Nanobody substitutions against an arsenate reductase family protein

The target was an arsenate reductase family protein from an unclassified Helicobacter.

Target sequence: MQETLSIYGIKNCNTMKKAFDFLESKGVPFVFIDYKKIPPSKEFLKEVLKDVSIDILLNKKGTTYKTLDSKPSTQEEILEFLCQKPSAIKRPLVKYQGRFYIESLENILQGP

Starting nanobody, numbered sequentially along the chain: EVQLVESGGGLVQAGGSLRLSCVASGITSDDFNMAWYRQPPGNERDWVATIMDDYIRYADSVKGRFTVSRDNAKNTLYLQMNSLEPEDTATYYCWDIRRPIWGQGTLVTVSS

Here is the predicted structure of the unmutated complex.
Amino acid sequence: MQETLSIYGIKNCNTMKKAFDFLESKGVPFVFIDYKKIPPSKEFLKEVLKDVSIDILLNKKGTTYKTLDSKPSTQEEILEFLCQKPSAIKRPLVKYQGRFYIESLENILQGP
Amino acid sequence: EVQLVESGGGLVQAGGSLRLSCVASGITSDDFNMAWYRQPPGNERDWVATIMDDYIRYADSVKGRFTVSRDNAKNTLYLQMNSLEPEDTATYYCWDIRRPIWGQGTLVTVSS
């Protein structure tokens, strides 16, 4: 039984467009979850944290994080921040075969 | 509940044209994110085309020959296939990018 690949992010982002192009070129069907249409909940992000560390999940190099007057420091503050500003979630976030990843699609599809 | 029904397949001579339809029930007309895939006999499924709002892409093998379009009033996705080649012989499927739903497929056979 094959599990469908899900990819999360913001559609009008070059990183996301490159991910779509890669999956299409490999013939891999995917479900796209657009954060602007389906905002992430804390419950969702806590599930992601089972597989992806919070230091990786929070995009500290992006404009959204860098422009903050006061930066979140605790896990709860970071999760609340990411729910309110999902553009600060590192892209792309991938769910495949029951696990979450933030890494190259080549590695995810190759497996071990 | 969403269902996808493809139609318009058939036997056509090389150089000919066909128009495939994918009718979606249970989908709102505001957001029609769909893709076409095809599975040649005895081979793996290949990506053909994607339409996600203003993101419209085609596989290199069909660029310039195939056009994807939509009729929101009918909840219908179209694939216009021109200059058909025997290599285009396949069962064509539509795919709902927001949900992991396939149609049952429509067979296109291109004879030389």
């Amino acid at each position: 039984m094959q599990e469908t690949l899900s990819i999360y992010g913001i559609k009008n982002c070059n990183t996301m467009k490159k991910a779509f192009d890669f999956l299409e070129s490999k013939g891999v069907p995917f479900v796209f979850i657009d954060y602007k249409k389906i905002p992430p909940s804390k419950e969702f992000l806590k599930e992601v944290l089972k597989d992806v560390s919070i230091d990786i999940l929070l995009n500290k190099k992006g404009t959204t994080y860098k422009t903050l007057d006061s930066k979140p420091s605790t896990q709860e503050e970071i999760l609340e921040f990411l729910c309110q500003k999902p553009s600060a979630i590192k892209r792309p976030l991938v769910k495949y075969q029951g696990r979450f990843y933030i890494e190259s699609l080549e590695n995810i599809l190759q497996g071990p | 509940e969403v269902q996808l029904v493809e139609s318009g397949g058939g036997l056509v001579q090389a150089g000919g044209s066909l128009r495939l339809s994918c009718v979606a029930s249970g989908i709102t007309s505001d957001d029609f994110n769909m893709a076409w895939y095809r599975q040649p006999p005895g081979n793996e499924r290949d990506w053909v085309a994607t339409i996600m709002d203003d993101y419209i892409r085609y596989a290199d093998s069909v660029k310039g020959r195939f056009t994807v379009s939509r009729d929101n009033a009918k909840n219908t996705l179209y694939l216009q296939m021109n200059s058909l080649e025997p290599e285009d012989t396949a069962t064509y499927y539509c795919w709902d990018i927001r949900r992991p739903i396939w149609g049952q497929g429509t067979l296109v056979t291109v004879s030389s």

All structures and binding effects described here were inferred by computation, and none was measured.

Round 1. Binder tyrosine 55 was changed to histidine and tryptophan 95 to tyrosine. Tyr55, in CDR2, had packed against target Phe20 and Glu24 and hydrogen-bonded to Glu24. Trp95, in CDR3, had covered target Thr4, Pro29 and Phe30 and bonded to the Phe30 backbone. Per the model, binding moved downward, so the starting design remained the parent. His55 held no steady contact, while Tyr95 lay against target Val31 and bonded to the Phe32 backbone. The smaller rings probably covered these surfaces less well.

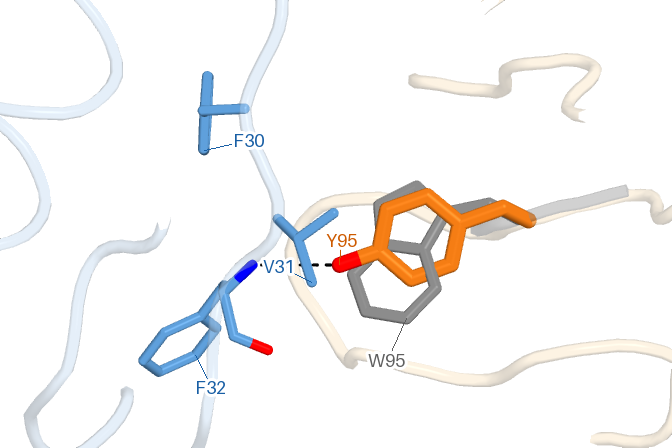
Tryptophan 95 to tyrosine near target Phe30, Val31 and Phe32, with the old binder overlaid on the new pose, the old side chain gray, the new one orange and target residues blue. Dashes in these pictures mark polar contacts in a single prediction; the discussion ignores those that don't recur across predictions.

Round 2. Binder aspartate 53 became valine, tyrosine 55 arginine and isoleucine 97 histidine. Asp53 had formed salt bridges with target Lys11 and Lys37, and Tyr55 had touched Phe20 and Glu24. Ile97, in CDR3, had packed on target Phe30 and Phe32 and paired backbones with Phe32. The predicted verdict was severe impairment. No reliable pose emerged, perhaps partly because CDR2 had shed a negative charge and gained a positive one near the target's lysines.

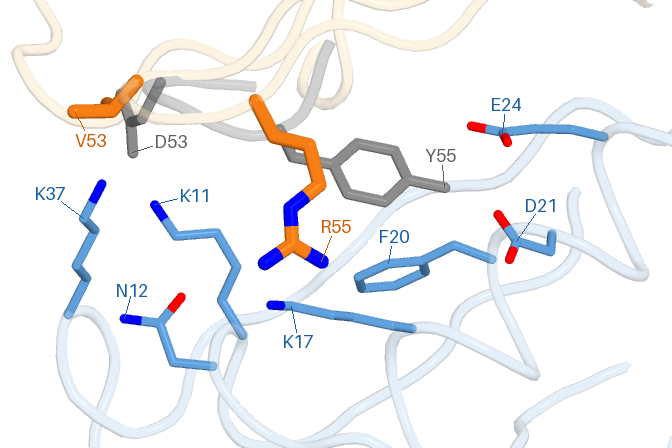
Tyrosine 55 to arginine and aspartate 53 to valine, overlaid on the parent's pose near target Lys11, Phe20, Glu24 and Lys37.

Round 3. Binder tyrosine 55, the partner of target Phe20 and Glu24, was changed to histidine alone. This disfavored predicted binding. His55 again lacked a lasting contact, and although binder Met52 reached target Lys11 and binder Arg57 formed a salt bridge with Glu24, the parent stayed ahead. Histidine was probably too short to supply tyrosine's packing and hydrogen bond against the helix.

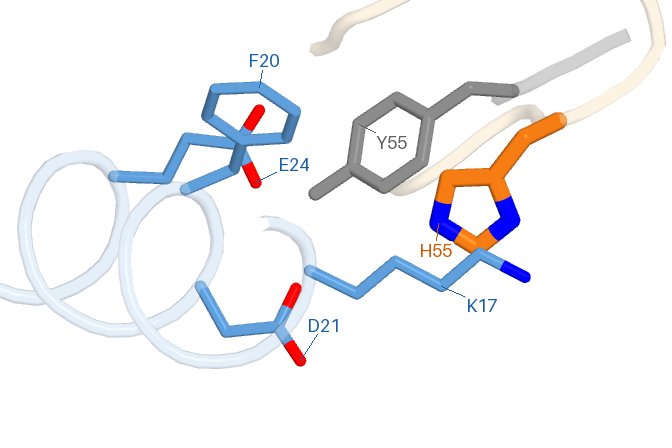
Tyrosine 55 to histidine beside target Lys17, Phe20, Asp21 and Glu24.

Round 4. Binder aspartate 54 became tyrosine and proline 100 lysine. Asp54, in CDR2, had only grazed target Asn12, while Pro100, in CDR3, had rested on Thr4 and Val31. Modelled binding fell sharply, and the complex could not be placed with confidence. A long, charged lysine may have suited the surface around Val31 poorly, but the new tyrosine could also have been responsible.

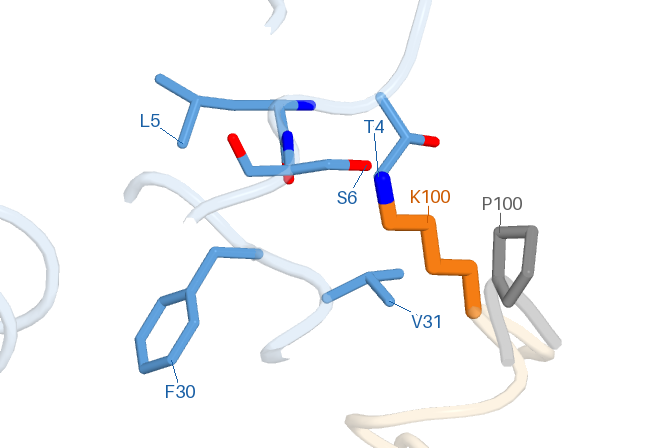
Proline 100 to lysine, overlaid on the parent's pose near target Thr4, Phe30 and Val31.

Round 5. Binder aspartate 53, which paired with target Lys11 and Lys37, was changed to serine. The computed result was a large impairment, with no dependable pose. Serine can hydrogen-bond but carries no charge, so this lone substitution suggested that attraction to the lysines helped anchor the starting design.

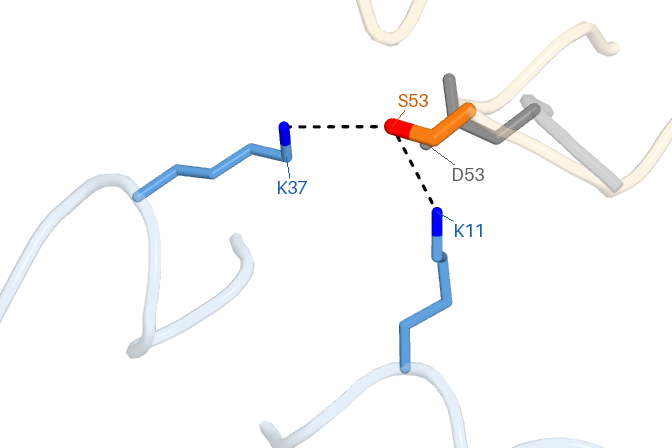
Aspartate 53 to serine beside target Lys11 and Lys37.

Round 6. In the binder's CDR3, arginine 99 became isoleucine and proline 100 methionine. Arg99 had brushed target Val31, and Pro100 had packed on Thr4 and Val31. The pair strongly disfavored predicted binding, and the pose became uncertain. Hydrophobic side chains were evidently not enough here, and a change in loop shape or crowding at position 100 was a possible cause.

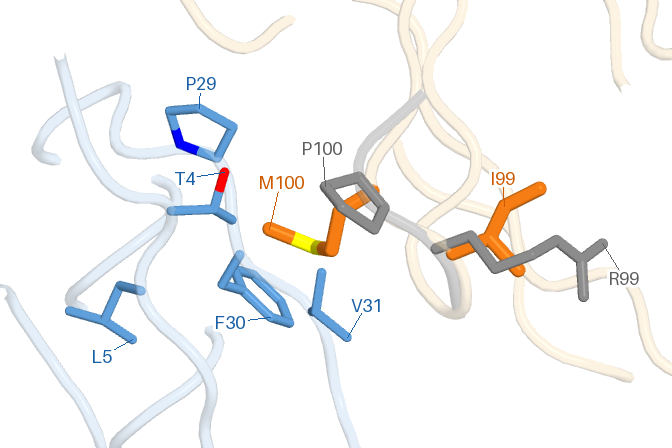
Proline 100 to methionine and arginine 99 to isoleucine, overlaid on the parent's pose near target Thr4, Pro29, Phe30 and Val31.

Round 7. Binder aspartate 54 became asparagine and isoleucine 97 methionine. Asp54 had lightly touched target Asn12, and Ile97 had packed on Phe30 and Phe32. Per the model, binding moved upward, and this variant became the parent. Asn54 had no steady partner. Met97 kept the Phe30 packing and the backbone bond to Phe32, but no longer packed on Phe32. Binder Met52 gained target Lys11, while binder Tyr55 stopped packing on Glu24. These contacts did not explain the gain or show which substitution caused it.

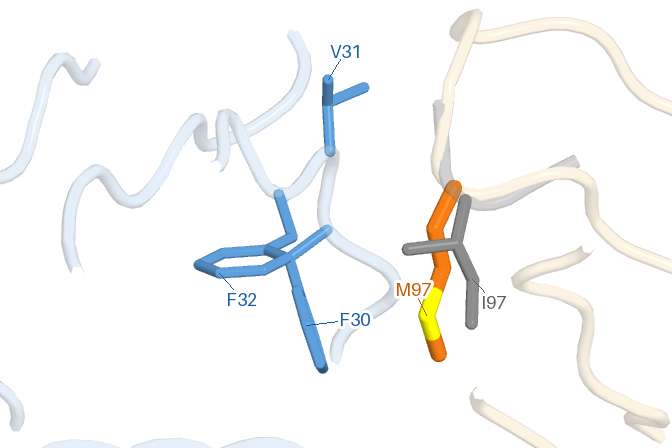
Isoleucine 97 to methionine beside target Phe30, Val31 and Phe32.

Round 8. Binder asparagine 33 became leucine, aspartate 53 serine and tyrosine 55 asparagine. Asn33, in CDR1, had skimmed target Lys11 and Phe32, and Asp53 had a salt bridge to Lys11. Tyr55 had packed on target Phe20 and bonded to Asp21. The predicted verdict was impairment. Leu33 only grazed Lys11, Ser53 hydrogen-bonded to it, and Asn55 made no lasting contact. Unlike in round 5, a pose survived with Ser53, but losing both the charge and the aromatic ring probably weakened CDR2's hold.

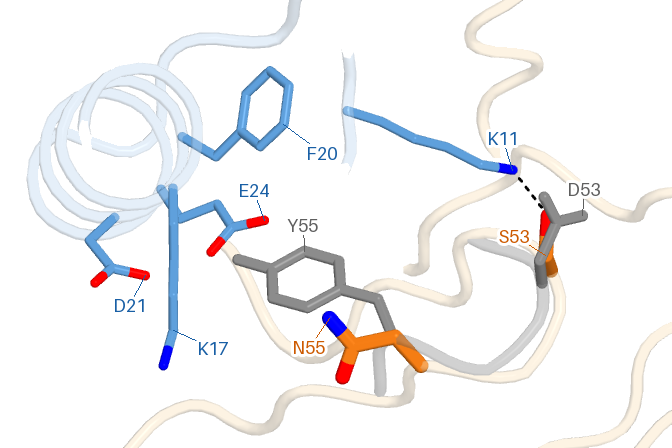
Tyrosine 55 to asparagine and aspartate 53 to serine near target Lys11, Phe20, Asp21 and Glu24.

Round 9. Binder arginine 98, a CDR3 residue in marginal contact with target Val31, was changed to aspartate. This disfavored computed binding. Asp98 only brushed target Val31 and Phe32, and the binder's framework Tyr37 lost its packing on Gly27. The carboxylate gained no salt bridge and may have been a poor neighbour for these nonpolar strand residues.

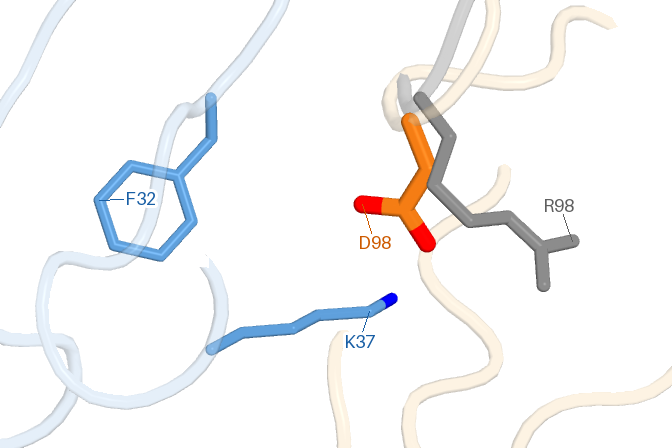
Arginine 98 to aspartate near target Phe32 and Lys37.

Round 10. Binder threonine 50 became histidine and methionine 97 reverted to isoleucine. Thr50, in CDR2, had hydrogen-bonded to target Glu24, while Met97 had packed on Phe30 and paired backbones with Phe32. Modelled binding dropped steeply, leaving no trustworthy pose. Because the starting design had docked with Ile97, suspicion fell mainly on His50, whose ring may not have fitted where the small hydroxyl side chain met Glu24.

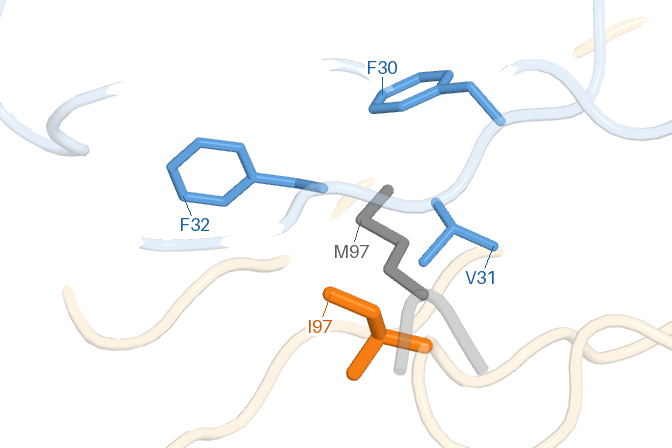
Methionine 97 to isoleucine beside target Phe30, Val31 and Phe32.

Round 11. Binder methionine 97, which lay on target Phe30 and bonded through its backbone to Phe32, was changed to asparagine. The predicted verdict was improvement, and the substitution was carried forward into a new parent. Asn97 preserved both interactions. Binder Tyr55 shifted its packing from target Phe20 to Lys17, and binder Met52 lost Phe32. The contacts gave no clear cause, though a compact amide may have suited the exposed backbone at the strand's edge.

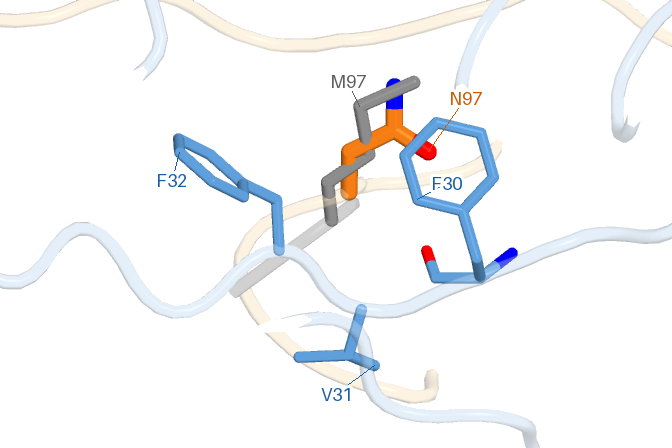
Methionine 97 to asparagine beside target Phe30, Val31 and Phe32.

Round 12. Binder asparagine 33 became alanine, asparagine 54 aspartate and proline 100 glycine. Asn33 had just reached target Phe32, Asn54 had no regular partner, and Pro100 had packed on Thr4 and Val31. Together these strongly disfavored predicted binding. No convincing pose was found, so there were no new contacts from which to apportion the loss.

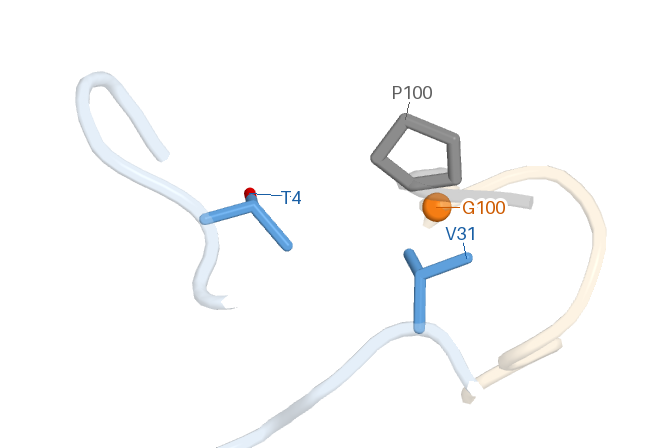
Proline 100 to glycine, overlaid on the parent's pose near target Thr4 and Val31.

Round 13. Binder asparagine 33 became alanine, arginine 98 isoleucine and proline 100 glycine. Asn33 had grazed target Phe32, Arg98 had grazed Val31, and Pro100 had rested on Thr4 and Val31. Per the model, binding rose, and all three substitutions passed into the new parent. Ala33 had no steady contact, Ile98 brushed target Val31 and Phe32, and Gly100 brushed Val31. Binder Asp31 took over the salt bridge to target Lys37 from binder Asp30. Binder Trp95 gained Val31, and Met52 traded Lys11 for Phe30, on which Asn97 no longer packed. Since round 12 shared Ala33 and Gly100, the difference lay in adding Ile98, keeping Asn54, or both.

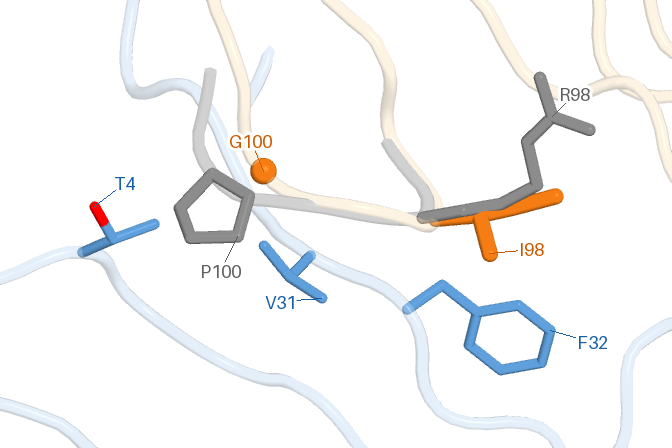
Proline 100 to glycine and arginine 98 to isoleucine near target Thr4, Val31 and Phe32.

Round 14. Binder threonine 50 became phenylalanine and glycine 100 tyrosine. Thr50 had bonded to target Glu24, and Gly100 had scarcely touched Val31. The computed verdict was severe impairment, without a credible pose. Phenylalanine could not supply threonine's hydrogen bond, and either ring may have crowded the interface.

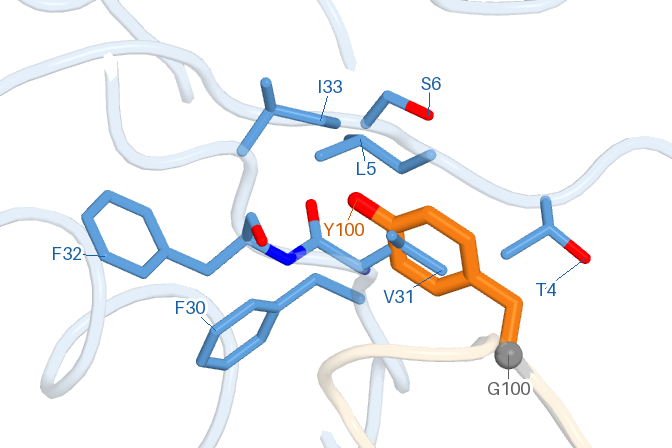
Glycine 100 to tyrosine, overlaid on the parent's pose near target Thr4, Phe30, Val31 and Phe32.

Round 15. Binder aspartate 53 became histidine, arginine 57 isoleucine and tryptophan 95 tyrosine. Asp53 had a salt bridge to target Lys11, and Arg57, in CDR2, had salt bridges to Asp21 and Glu24. Trp95 had spanned target Thr4 and Pro29 through Val31. The combination heavily disfavored predicted binding. The nanobody docked differently, with His53 bonded to target Glu80, Ile57 against Gln84, and Tyr95 packed and backbone-bonded at Pro39. Removing the charge pairs and the broad indole together probably left too little to hold the original site.

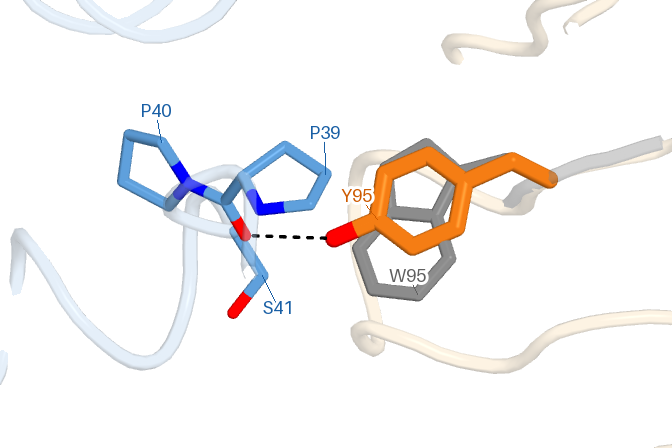
Tryptophan 95 to tyrosine near target Pro39, Pro40 and Ser41, with the old binder overlaid on the new pose.

Round 16. Binder threonine 50 became alanine and tyrosine 55 histidine. Thr50 had bonded to target Glu24, while Tyr55 had packed on Lys17 and bonded to Asp21. Modelled binding moved far downward. In a different pose, Ala50 lay on target Ile38 and His55 on Glu43, Phe44 and Glu47. Both hydroxyls directed at the acidic helix were gone, which plausibly released the nanobody from that face.

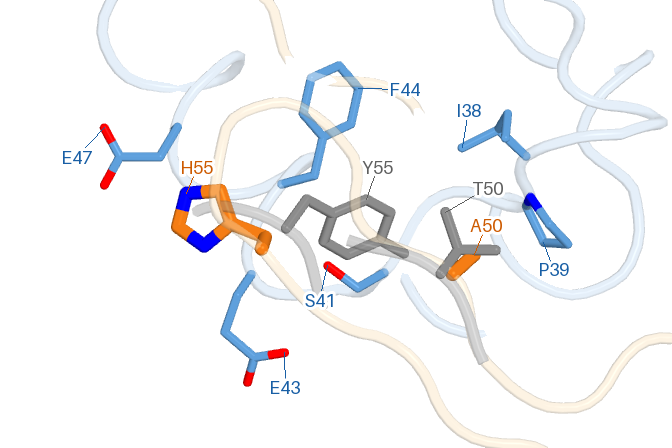
Tyrosine 55 to histidine and threonine 50 to alanine near target Ile38, Glu43, Phe44 and Glu47, with the old binder overlaid on the new pose.

Round 17. Binder arginine 57 became tryptophan, asparagine 97 leucine and isoleucine 98 phenylalanine. Arg57 had paired with target Asp21 and Glu24, Asn97 had bonded to the backbones of Phe30 and Phe32, and Ile98 had skimmed Val31 and Phe32. The predicted verdict was a large impairment. Trp57 packed on target Phe20 and bonded to Asp21, which binder Tyr55 released. Leu97 packed on Phe30 and kept only the Phe32 bond, while Phe98 packed on Phe32. Binder Trp47 and Thr50 also added contacts with target Glu24, and Trp47 with Gly27. These gains apparently could not replace the lost salt bridges and hydrogen bonds.

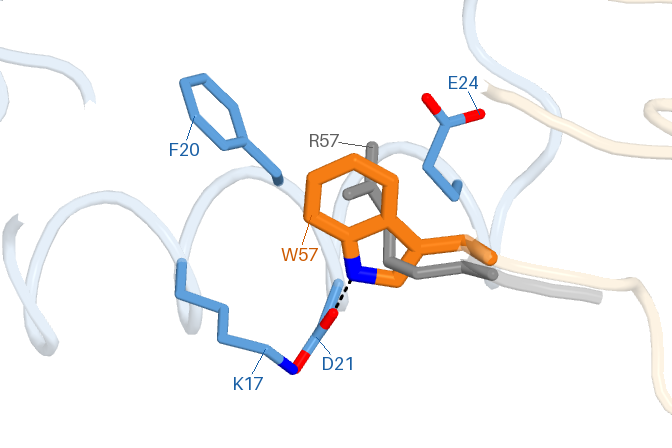
Arginine 57 to tryptophan beside target Lys17, Phe20, Asp21 and Glu24.

Round 18. Binder tyrosine 55 became aspartate and isoleucine 98 threonine. Tyr55 had engaged target Lys17 and Asp21, and Ile98 had lightly touched Val31 and Phe32. The pair strongly disfavored computed binding. The pose shifted, leaving Asp55 without a steady partner and Thr98 against target Ile38. Binder Asp31 lost its salt bridge to target Lys37, and binder Arg57 lost Glu24. Repulsion between Asp55 and the helix's acidic residues may have added to the cost of losing the ring.

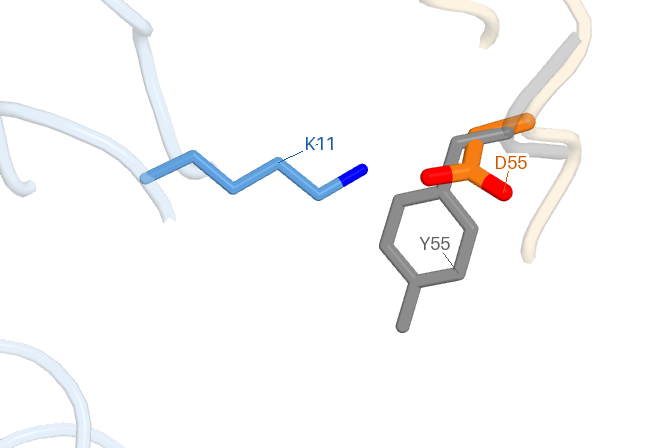
Tyrosine 55 to aspartate with target Lys11, the old binder overlaid on the new pose.

Round 19. Binder aspartate 31 became serine, arginine 57 tyrosine and asparagine 97 aspartate. Asp31, in CDR1, had salt bridges to target Lys11 and Lys37, Arg57 had paired with Asp21 and Glu24, and Asn97 had bonded to the Phe30 and Phe32 backbones. Per the model, binding fell steeply, and no pose could be assigned reliably. Charge pairing was removed at both the basic and acidic patches, and aspartate lacked asparagine's side-chain hydrogen-bond donor, so any of the three could have contributed.

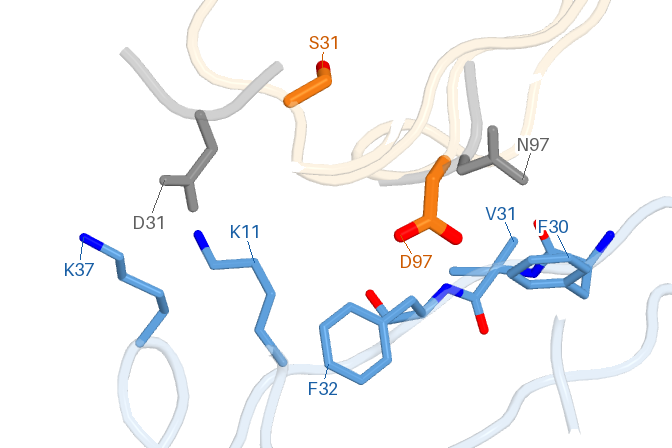
Asparagine 97 to aspartate and aspartate 31 to serine, overlaid on the parent's pose near target Lys11, Phe30, Phe32 and Lys37.

The best design was the parent from round 13, carrying Ala33, Asn54, Asn97, Ile98 and Gly100. Its predicted binding was far better than that of the starting nanobody, and its interface was modelled with confidence.

Final sequence: EVQLVESGGGLVQAGGSLRLSCVASGITSDDFAMAWYRQPPGNERDWVATIMDNYIRYADSVKGRFTVSRDNAKNTLYLQMNSLEPEDTATYYCWDNIRGIWGQGTLVTVSS

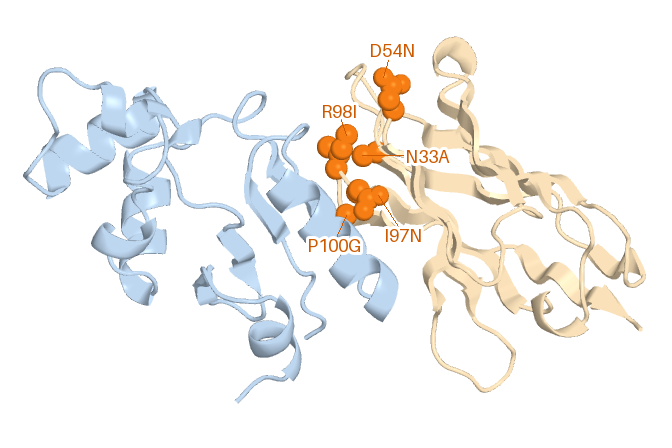
The whole final complex, with the target pale blue, the binder pale orange and side chains that differ from the start as orange spheres.

The predictions favored a binder that matched three features of this target. At the basic patch of target Lys11 and Lys37, they favored carboxylates at binder positions 31 and 53. Along the target's helix, they favored Arg57 opposite Asp21 and Glu24, the small hydroxyl of Thr50 toward Glu24, and Tyr55 packing on Lys17 while bonding to Asp21, with Trp47 against Glu24 and Met52 on Phe20 and Phe30. Around target Pro29 through Phe32, they favored the broad ring of Trp95 and an asparagine at 97 bonding to the backbone, flanked by framework Tyr37 and Trp102 on Pro29.

The predictions disfavored removing those charges, replacing Thr50 or Tyr55, placing an acid at 98, and putting long or bulky side chains at 100. Only the substitutions at 53, 55, 97 and 98 were tested alone, so the other preferences were less certain. Overall, the predictions favored preserving the charged and aromatic anchors while adjusting position 97 and the lightly contacting residues around them, rather than trading polar partners for more hydrophobic packing.